# Side-chain swaps in a minibinder against carboxymuconolactone decarboxylase

Target, carboxymuconolactone decarboxylase: MDNERFERGMEMLARVDGEQGDRVMEALGDVAPDLARLMVEYGFGDVYSRPGLSLKERELITIAALAAKGGCEPQLKVHLHGAMNVGWTREEIVETFLQISVYAGFPAALNAVFAAKAVFAERGSGED

Starting minibinder, 90 residues: SAADDAAIKRALRQLKELYGSTVETVKEAADDAGVGNDELVRELDEAGDEFARKIDDAVDSGLAEEALKELLDAAYEYEDKYNAVIDLIQ

A model of the two together, with the target as the first chain:
């Protein structure tokens, strides 16, 4: 078992998802600890830690993919917090969902905007 | 908050504009394909008008939860009619 991928993954998870990532890991760890570890190692330790795209770019791609896929509201909300943590503004996040409407359709875009509305309320007013 | 709502209301108004262009493009394609008078094209136009009205309702209500639910329902109805017209053309 290689702890380097896990430790790198946990550091990256904290940078991106912060407290929301901790809640996901706690909830998943109770039911499926091996899946939680694999998610951290592969998703954050391997993929998010690759060169070639910035963390900010990776988080934008992540929220766009989850929004377009649909049926991923819990994961989308976690990564909406993550997108704001890494520097995306409310306006830029909303613009992303307008962009995905071109190929994912209006219901997917609207669901994503509504998820963003909930996250913005959780984070308070006046922050970009 | 009011700032959060403002960004979302702007997005809804932009979706309203984007939808309008999409409907007109599909109606032109239906005309070019010789099916512009089909009942499905009229149904798409009606679903689009309802979607636009539900956007206005949501904005005017201050993003009331019930208005947002009705807006989402209208968006799904519009999508169903859009896909039906695309299938008719193809």
């Amino acid at each position: 078992m290689d702890n380097e991928r896990f430790e790198r993954g946990m550091e990256m998870l904290a940078r991106v998802d912060g407290e929301q990532g901790d809640r996901v890991m706690e909830a998943l760890g109770d039911v499926a600890p091996d899946l939680a570890r694999l998610m951290v190692e592969y998703g954050f330790g391997d993929v998010y830690s690759r060169p070639g795209l910035s963390l900010k770019e990776r988080e934008l791609i992540t929220i766009a993919a989850l929004a377009a896929k649909g049926g991923c509201e819990p994961q989308l909300k976690v990564h909406l917090h993550g997108a704001m943590n890494v520097g995306w503004t409310r306006e830029e996040i909303v613009e992303t969902f307008l962009q995905i409407s071109v190929y994912a359709g209006f219901p997917a875009a609207l669901n994503a905007v509504f998820a963003a509305k909930a996250v913005f309320a959780e984070r308070g007013s006046g922050e970009d | 908050s009011a700032a959060d709502d403002a960004a979302i209301k702007r997005a809804l108004r932009q979706l309203k504009e984007l939808y309008g262009s999409t409907v007109e493009t599909v109606k032109e394609a239906a005309d070019d394909a010789g099916v512009g008078n089909d009942e499905l094209v009229r149904e798409l136009d009606e679903a689009g008008d309802e979607f636009a009205r539900k956007i206005d309702d949501a904005v005017d209500s201050g993003l009331a939860e019930e208005a947002l639910k009705e807006l989402l329902d209208a968006a799904y109805e519009y999508e169903d009619k859009y896909n039906a017209v695309i299938d008719l053309i193809q």

The site on the target was mostly helical, with a nonpolar surface formed by V94, L98, F106, P107, L110, V113 and F114, and polar groups supplied by R90, E91, N111 and K117. Binder helix 1 ran from target R90 to F106, helix 2 contributed F51, and helix 3 lay against the target stretch from F106 to K117.

All structures here, and all gains, losses and ties, were computed rather than measured. Each round began from the best design so far, called the baseline, and was compared with it.

## The surface around target F106 and P107

In round 1, predicted affinity following Y19A turned out higher, and the swap entered the baseline. The tyrosine on helix 1 had rested against target F106, and alanine kept that contact. The smaller side chain may have let the helix settle more comfortably, although the contacts alone did not explain the gain.

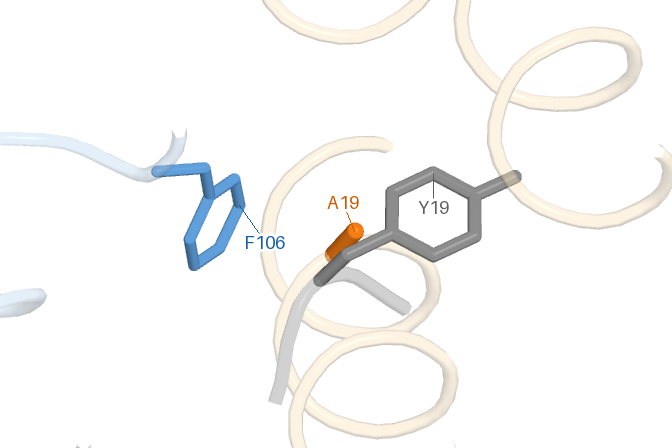
Y19A beside target F106, with the old side chain in gray, the new one in orange and the target in blue. These views use one predicted model apiece and draw its polar contacts as dashes; some don't hold up in repeat predictions, and the text doesn't count them.

According to the prediction, A75L in round 2 made the binder far worse at holding the target. Alanine on helix 3 had sat against target P107, whereas the leucine variant could not be placed reliably. There was probably too little room beside the proline ring for a large side chain.

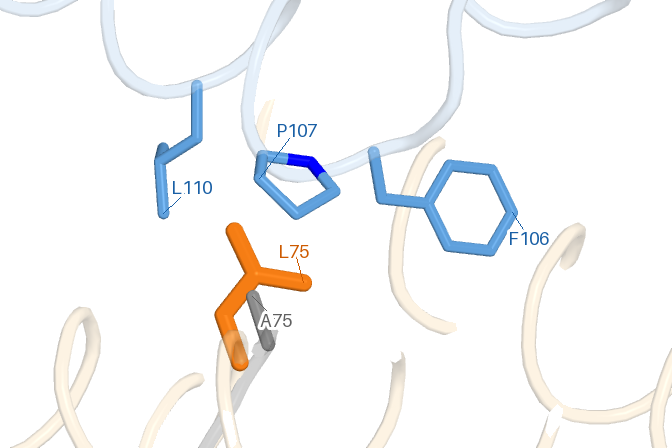
A75L with target F106, P107 and L110.

With L15Y and E79D in round 3, the modelled complex seemed about as tightly bound, so the baseline stood. Tyrosine on helix 1 kept the leucine's contacts with target L98, F106 and L110 and added A109, while binder A11 lost target L98. On helix 3, aspartate met target P107 as glutamate had. The separate effects of the swaps were unknown.

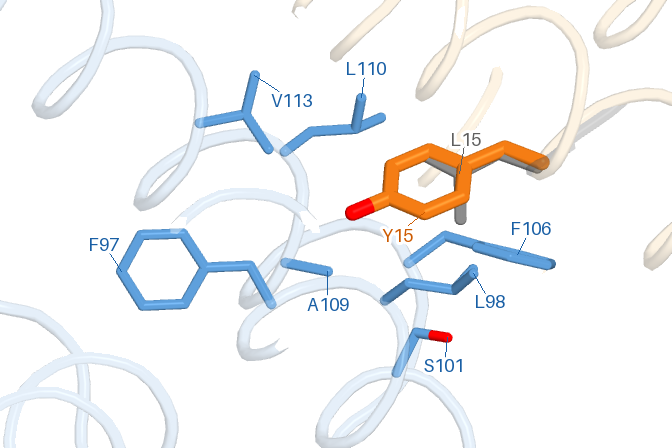
L15Y among target residues including L98, F106, A109 and L110.

## Helix 3 along target P107 to F114

In a word, the prediction for L71P in round 4 was neutral, and the swap was not kept. Leucine had packed against target L110, which proline only grazed. Binder A11 traded target L98 for V113, and binder F51 lost target F106. Proline usually strains a helix, so its tolerance here suggested that the leucine's contact contributed little.

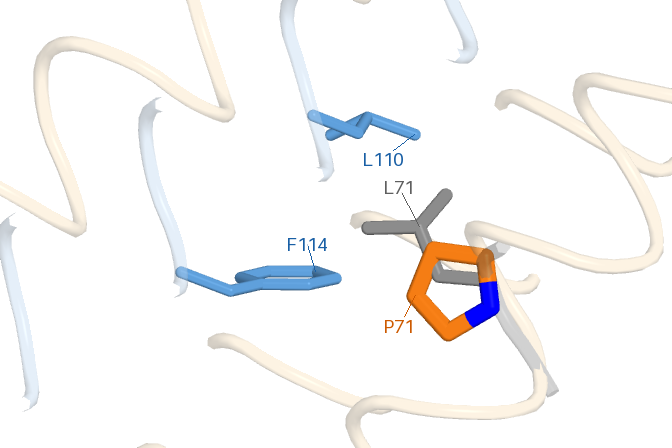
L71P with target L110 and F114.

Computed affinity following A75I in round 5 turned out far lower. The alanine's fit against target P107 gave way to a complex with no dependable arrangement. Isoleucine branches differently from leucine but has the same bulk, which pointed to size as their shared problem.

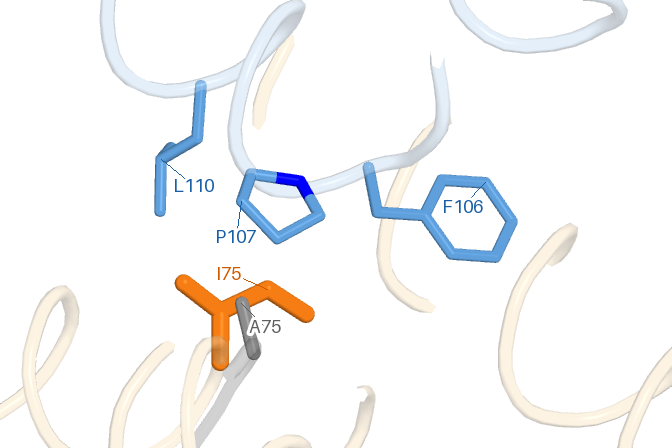
A75I with target F106, P107 and L110.

In round 6, L72Q left the binder worse at holding the target, according to the prediction. Leucine had lain against target P107 and N111. Glutamine instead hydrogen-bonded to N111 and touched F114, while binder A11 lost target L98. A polar group must shed water to enter an interface, and the new bond may not have repaid that cost.

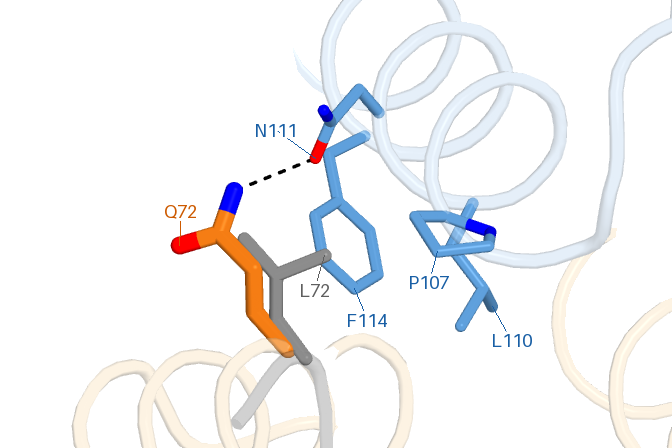
L72Q with target P107, L110, N111 and F114.

## Across the site, from target L98 to K117

With Q14F in round 7, the predicted complex seemed just about as tight, and glutamine stayed. Both side chains reached from helix 1 to target L98. The ring offered more nonpolar surface but found no additional partner.

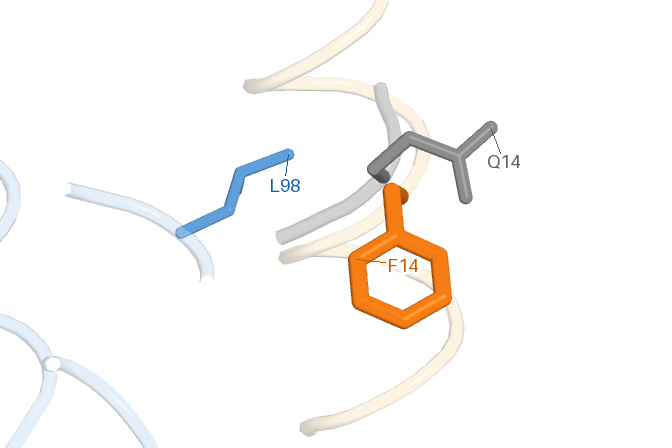
Q14F beside target L98.

The one-word forecast for L63E with Y76H, in round 8, was worse. Glutamate in the binder's loop kept the leucine's contact with target K117 and added a salt bridge to it. Histidine on helix 3 still met target P107 but lacked the tyrosine's hydrogen bond to N111. Binder L68 lost target K117 and binder A11 lost target L98, while binder L71 and L72 gained target F114 and L110, respectively. The new contacts apparently fell short of the losses, but neither swap could be blamed alone.

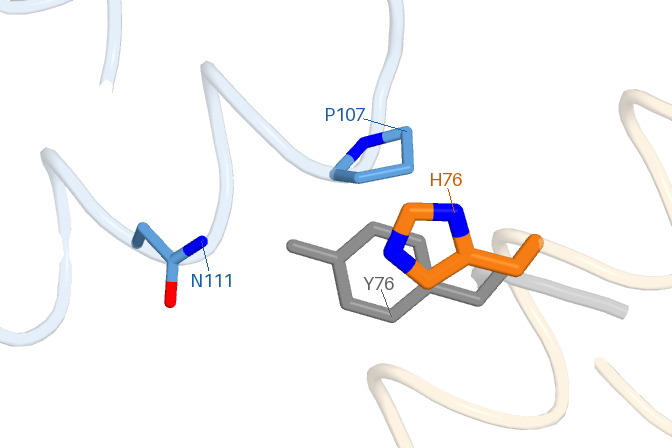
Y76H with target P107 and N111.

Predicted affinity following L71Y in round 9 came out far lower. Leucine had fitted against target L110, but tyrosine yielded no trustworthy binding geometry. Since proline had been tolerated, crowding by the large ring seemed a likelier cause than the loss of leucine.

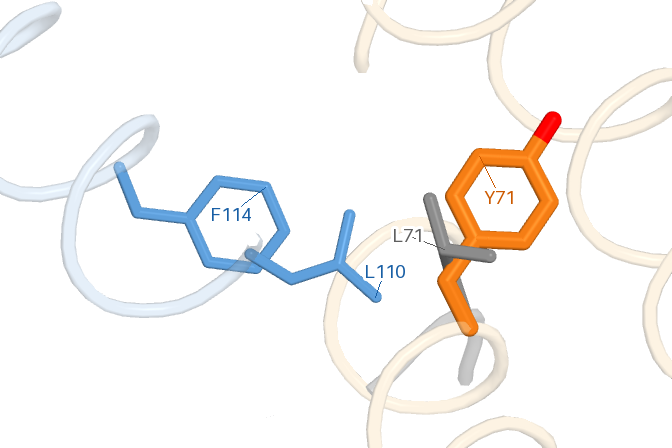
L71Y with target L110 and F114.

By the calculation, T22E and A75S in round 10 made the binder better at holding the target, and both joined Y19A in the baseline. On helix 1, threonine had made no lasting contact, and glutamate just brushed target F106. Serine preserved the alanine's contact with target P107, consistent with a space suited to small residues. Binder L72 shifted from target P107 to F114. Binder A11 again lost target L98, a loss that had now accompanied every kind of outcome. The contacts did not reveal which swap brought the gain.

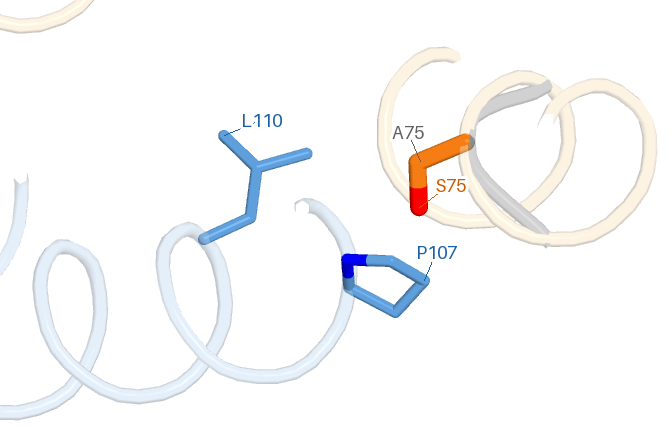
A75S with target P107 and L110.

## Helix 1 and its partners

With D4N and Y76V in round 11, the computed complex seemed about as tightly bound, and neither swap was kept. Asparagine replaced the aspartate's salt bridge to target R90 with a hydrogen bond, stayed against F120, and bonded to the target backbone at F120 and G124. Valine on helix 3 kept target P107 but gave up the bond to N111, and binder L72 lost target F114. Gains on one helix may have offset losses on the other, or both may have mattered little.

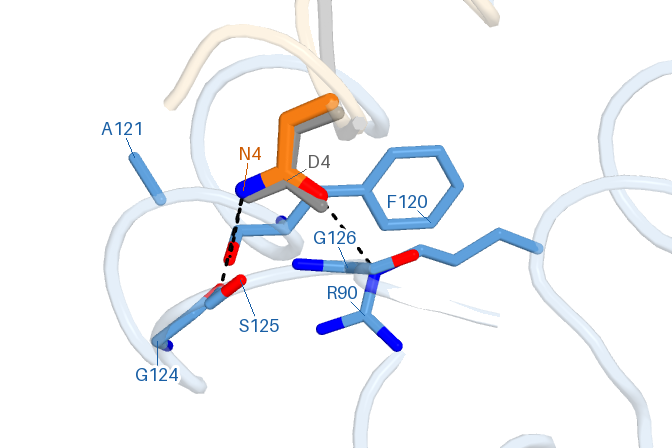
D4N among target residues including R90, F120 and G124.

Neutral was the word for the predicted effect of L15F in round 12, so leucine remained. Phenylalanine retained target L98, F106 and L110 and also reached S101, A109 and V113, while binder A11 lost target V94. As with tyrosine, a ring fitted here, but its wider reach brought no evident benefit.

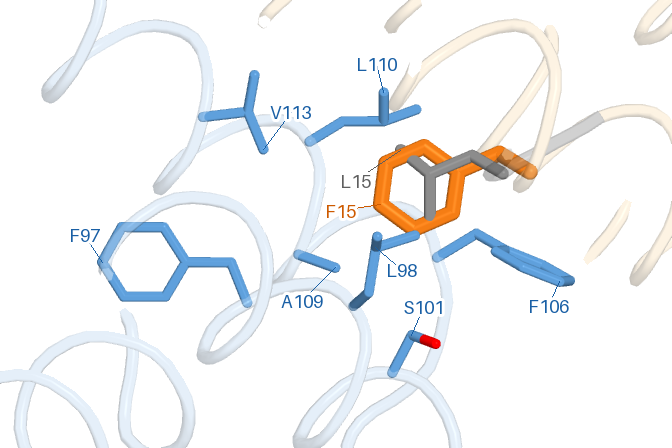
L15F among target residues including L98, S101, F106, A109, L110 and V113.

## The binder's loop and helix 3

Modelled affinity following L63Y and Y76I in round 13 turned out lower. Tyrosine met target K117 as leucine had, and isoleucine kept target P107 without the bond to N111. Binder L72 moved from target F114 back to P107, and binder L68 lost target K117. That last loss had also occurred in round 8, whereas the N111 bond had disappeared without net cost in round 11. Suspicion therefore fell on replacing binder L63, though no variant isolated it.

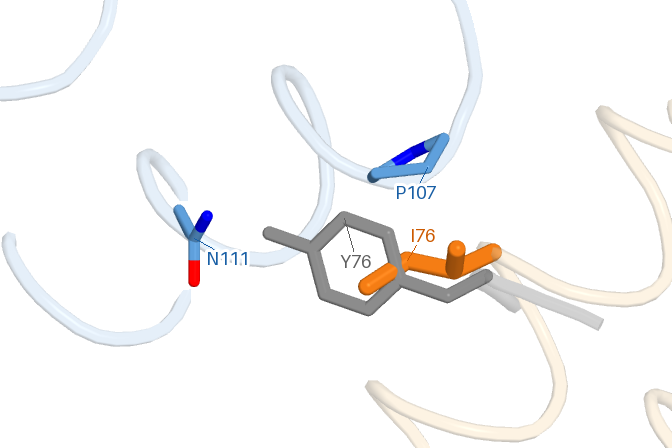
Y76I with target P107 and N111.

According to the prediction, A64S in round 14 made the binder no better or worse at holding the target, and it was set aside. Neither side chain at this loop position engaged the target consistently, so the added hydroxyl presumably had nothing to hold.

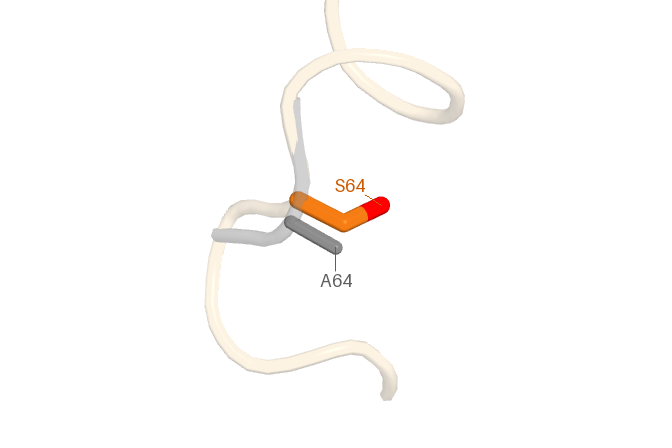
A64S, with no target residue near enough to be drawn.

With L71F in round 15, the modelled complex seemed far more loosely bound. In place of the leucine's contact with target L110, there was no reliable docking at all. Phenylalanine lacks tyrosine's hydroxyl, so their similar results implicated the bulky ring itself.

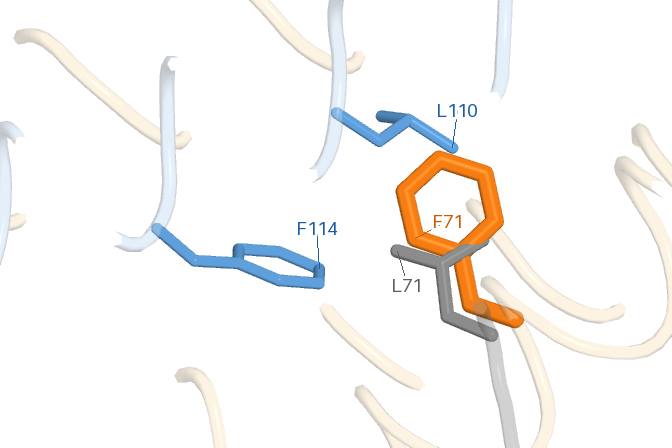
L71F with target L110 and F114.

## The target helix bearing R90, E91 and V94

Summed up in a word, the prediction for A7L in round 16 was better, and the swap entered the baseline. Alanine on helix 1 had scarcely reached target V94, while leucine lay against R90, E91 and V94. It probably filled open space between the valine and the hydrocarbon stems of the charged residues. This apparently outweighed the contacts lost between binder D4 and target F120 and between binder A11 and target V94.

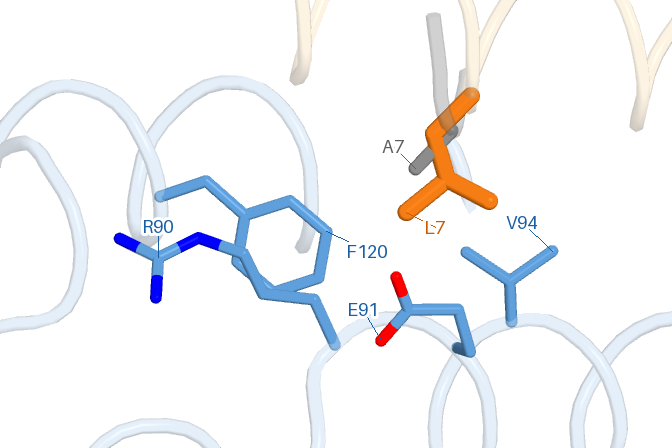
A7L with target R90, E91, V94 and F120.

Expected affinity following R10M in round 17 was essentially unchanged, and arginine stayed. It had formed a salt bridge with target E91 in the starting design but only skimmed that residue in the baseline. Methionine made no persistent contact, so there had probably been little to lose.

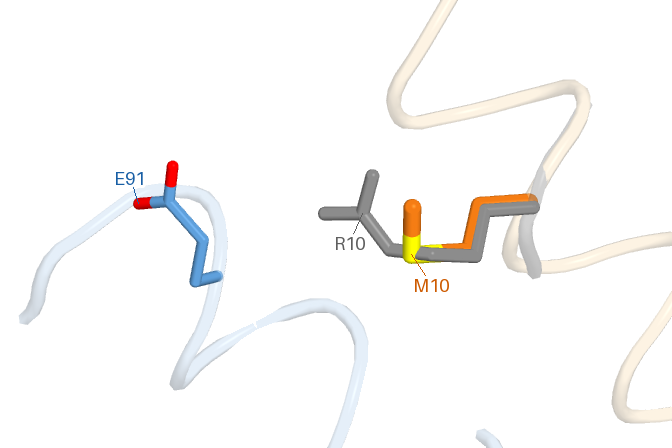
R10M beside target E91.

## The interface as a whole

The best design carried A7L, Y19A, T22E and A75S. It was predicted to bind far better than the start, with a confidently modelled interface.

Final sequence: SAADDALIKRALRQLKELAGSEVETVKEAADDAGVGNDELVRELDEAGDEFARKIDDAVDSGLAEEALKELLDASYEYEDKYNAVIDLIQ

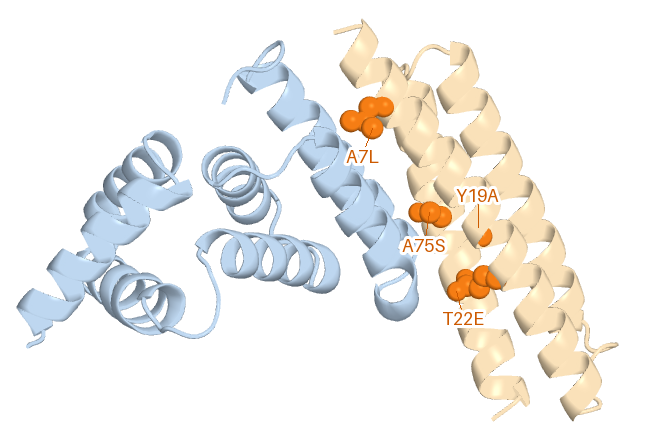
The final complex, with the target in pale blue, the binder in pale orange and the side chains changed from the start as orange spheres.

The predictions favored a largely nonpolar binder face. On helix 1, I8 met target V113 and K117, while L15, L18 and A19 gathered around target F106, joined by binder F51 and Y78. Binder L63, L68 and L71 covered target K117, F114 and L110, respectively, and binder S75, Y76 and E79 surrounded target P107. Polar links ran from binder D4 to target R90 and from binder Y76 to target N111, although a joint replacement of those binder residues was tolerated.

The preferred size depended on position. The predictions favored leucine over alanine at binder position 7, alanine over tyrosine at 19, and a small residue at 75, where serine gained only as tested alongside E22. They favored leucine over glutamine at 72 and, less certainly, keeping leucine at 63. Aromatic rings at 14 and 15 offered no clear advantage. The swaps they most strongly disfavored were leucine or isoleucine at 75 and phenylalanine or tyrosine at 71, where helix 3 appeared to lie too close to the target for added bulk.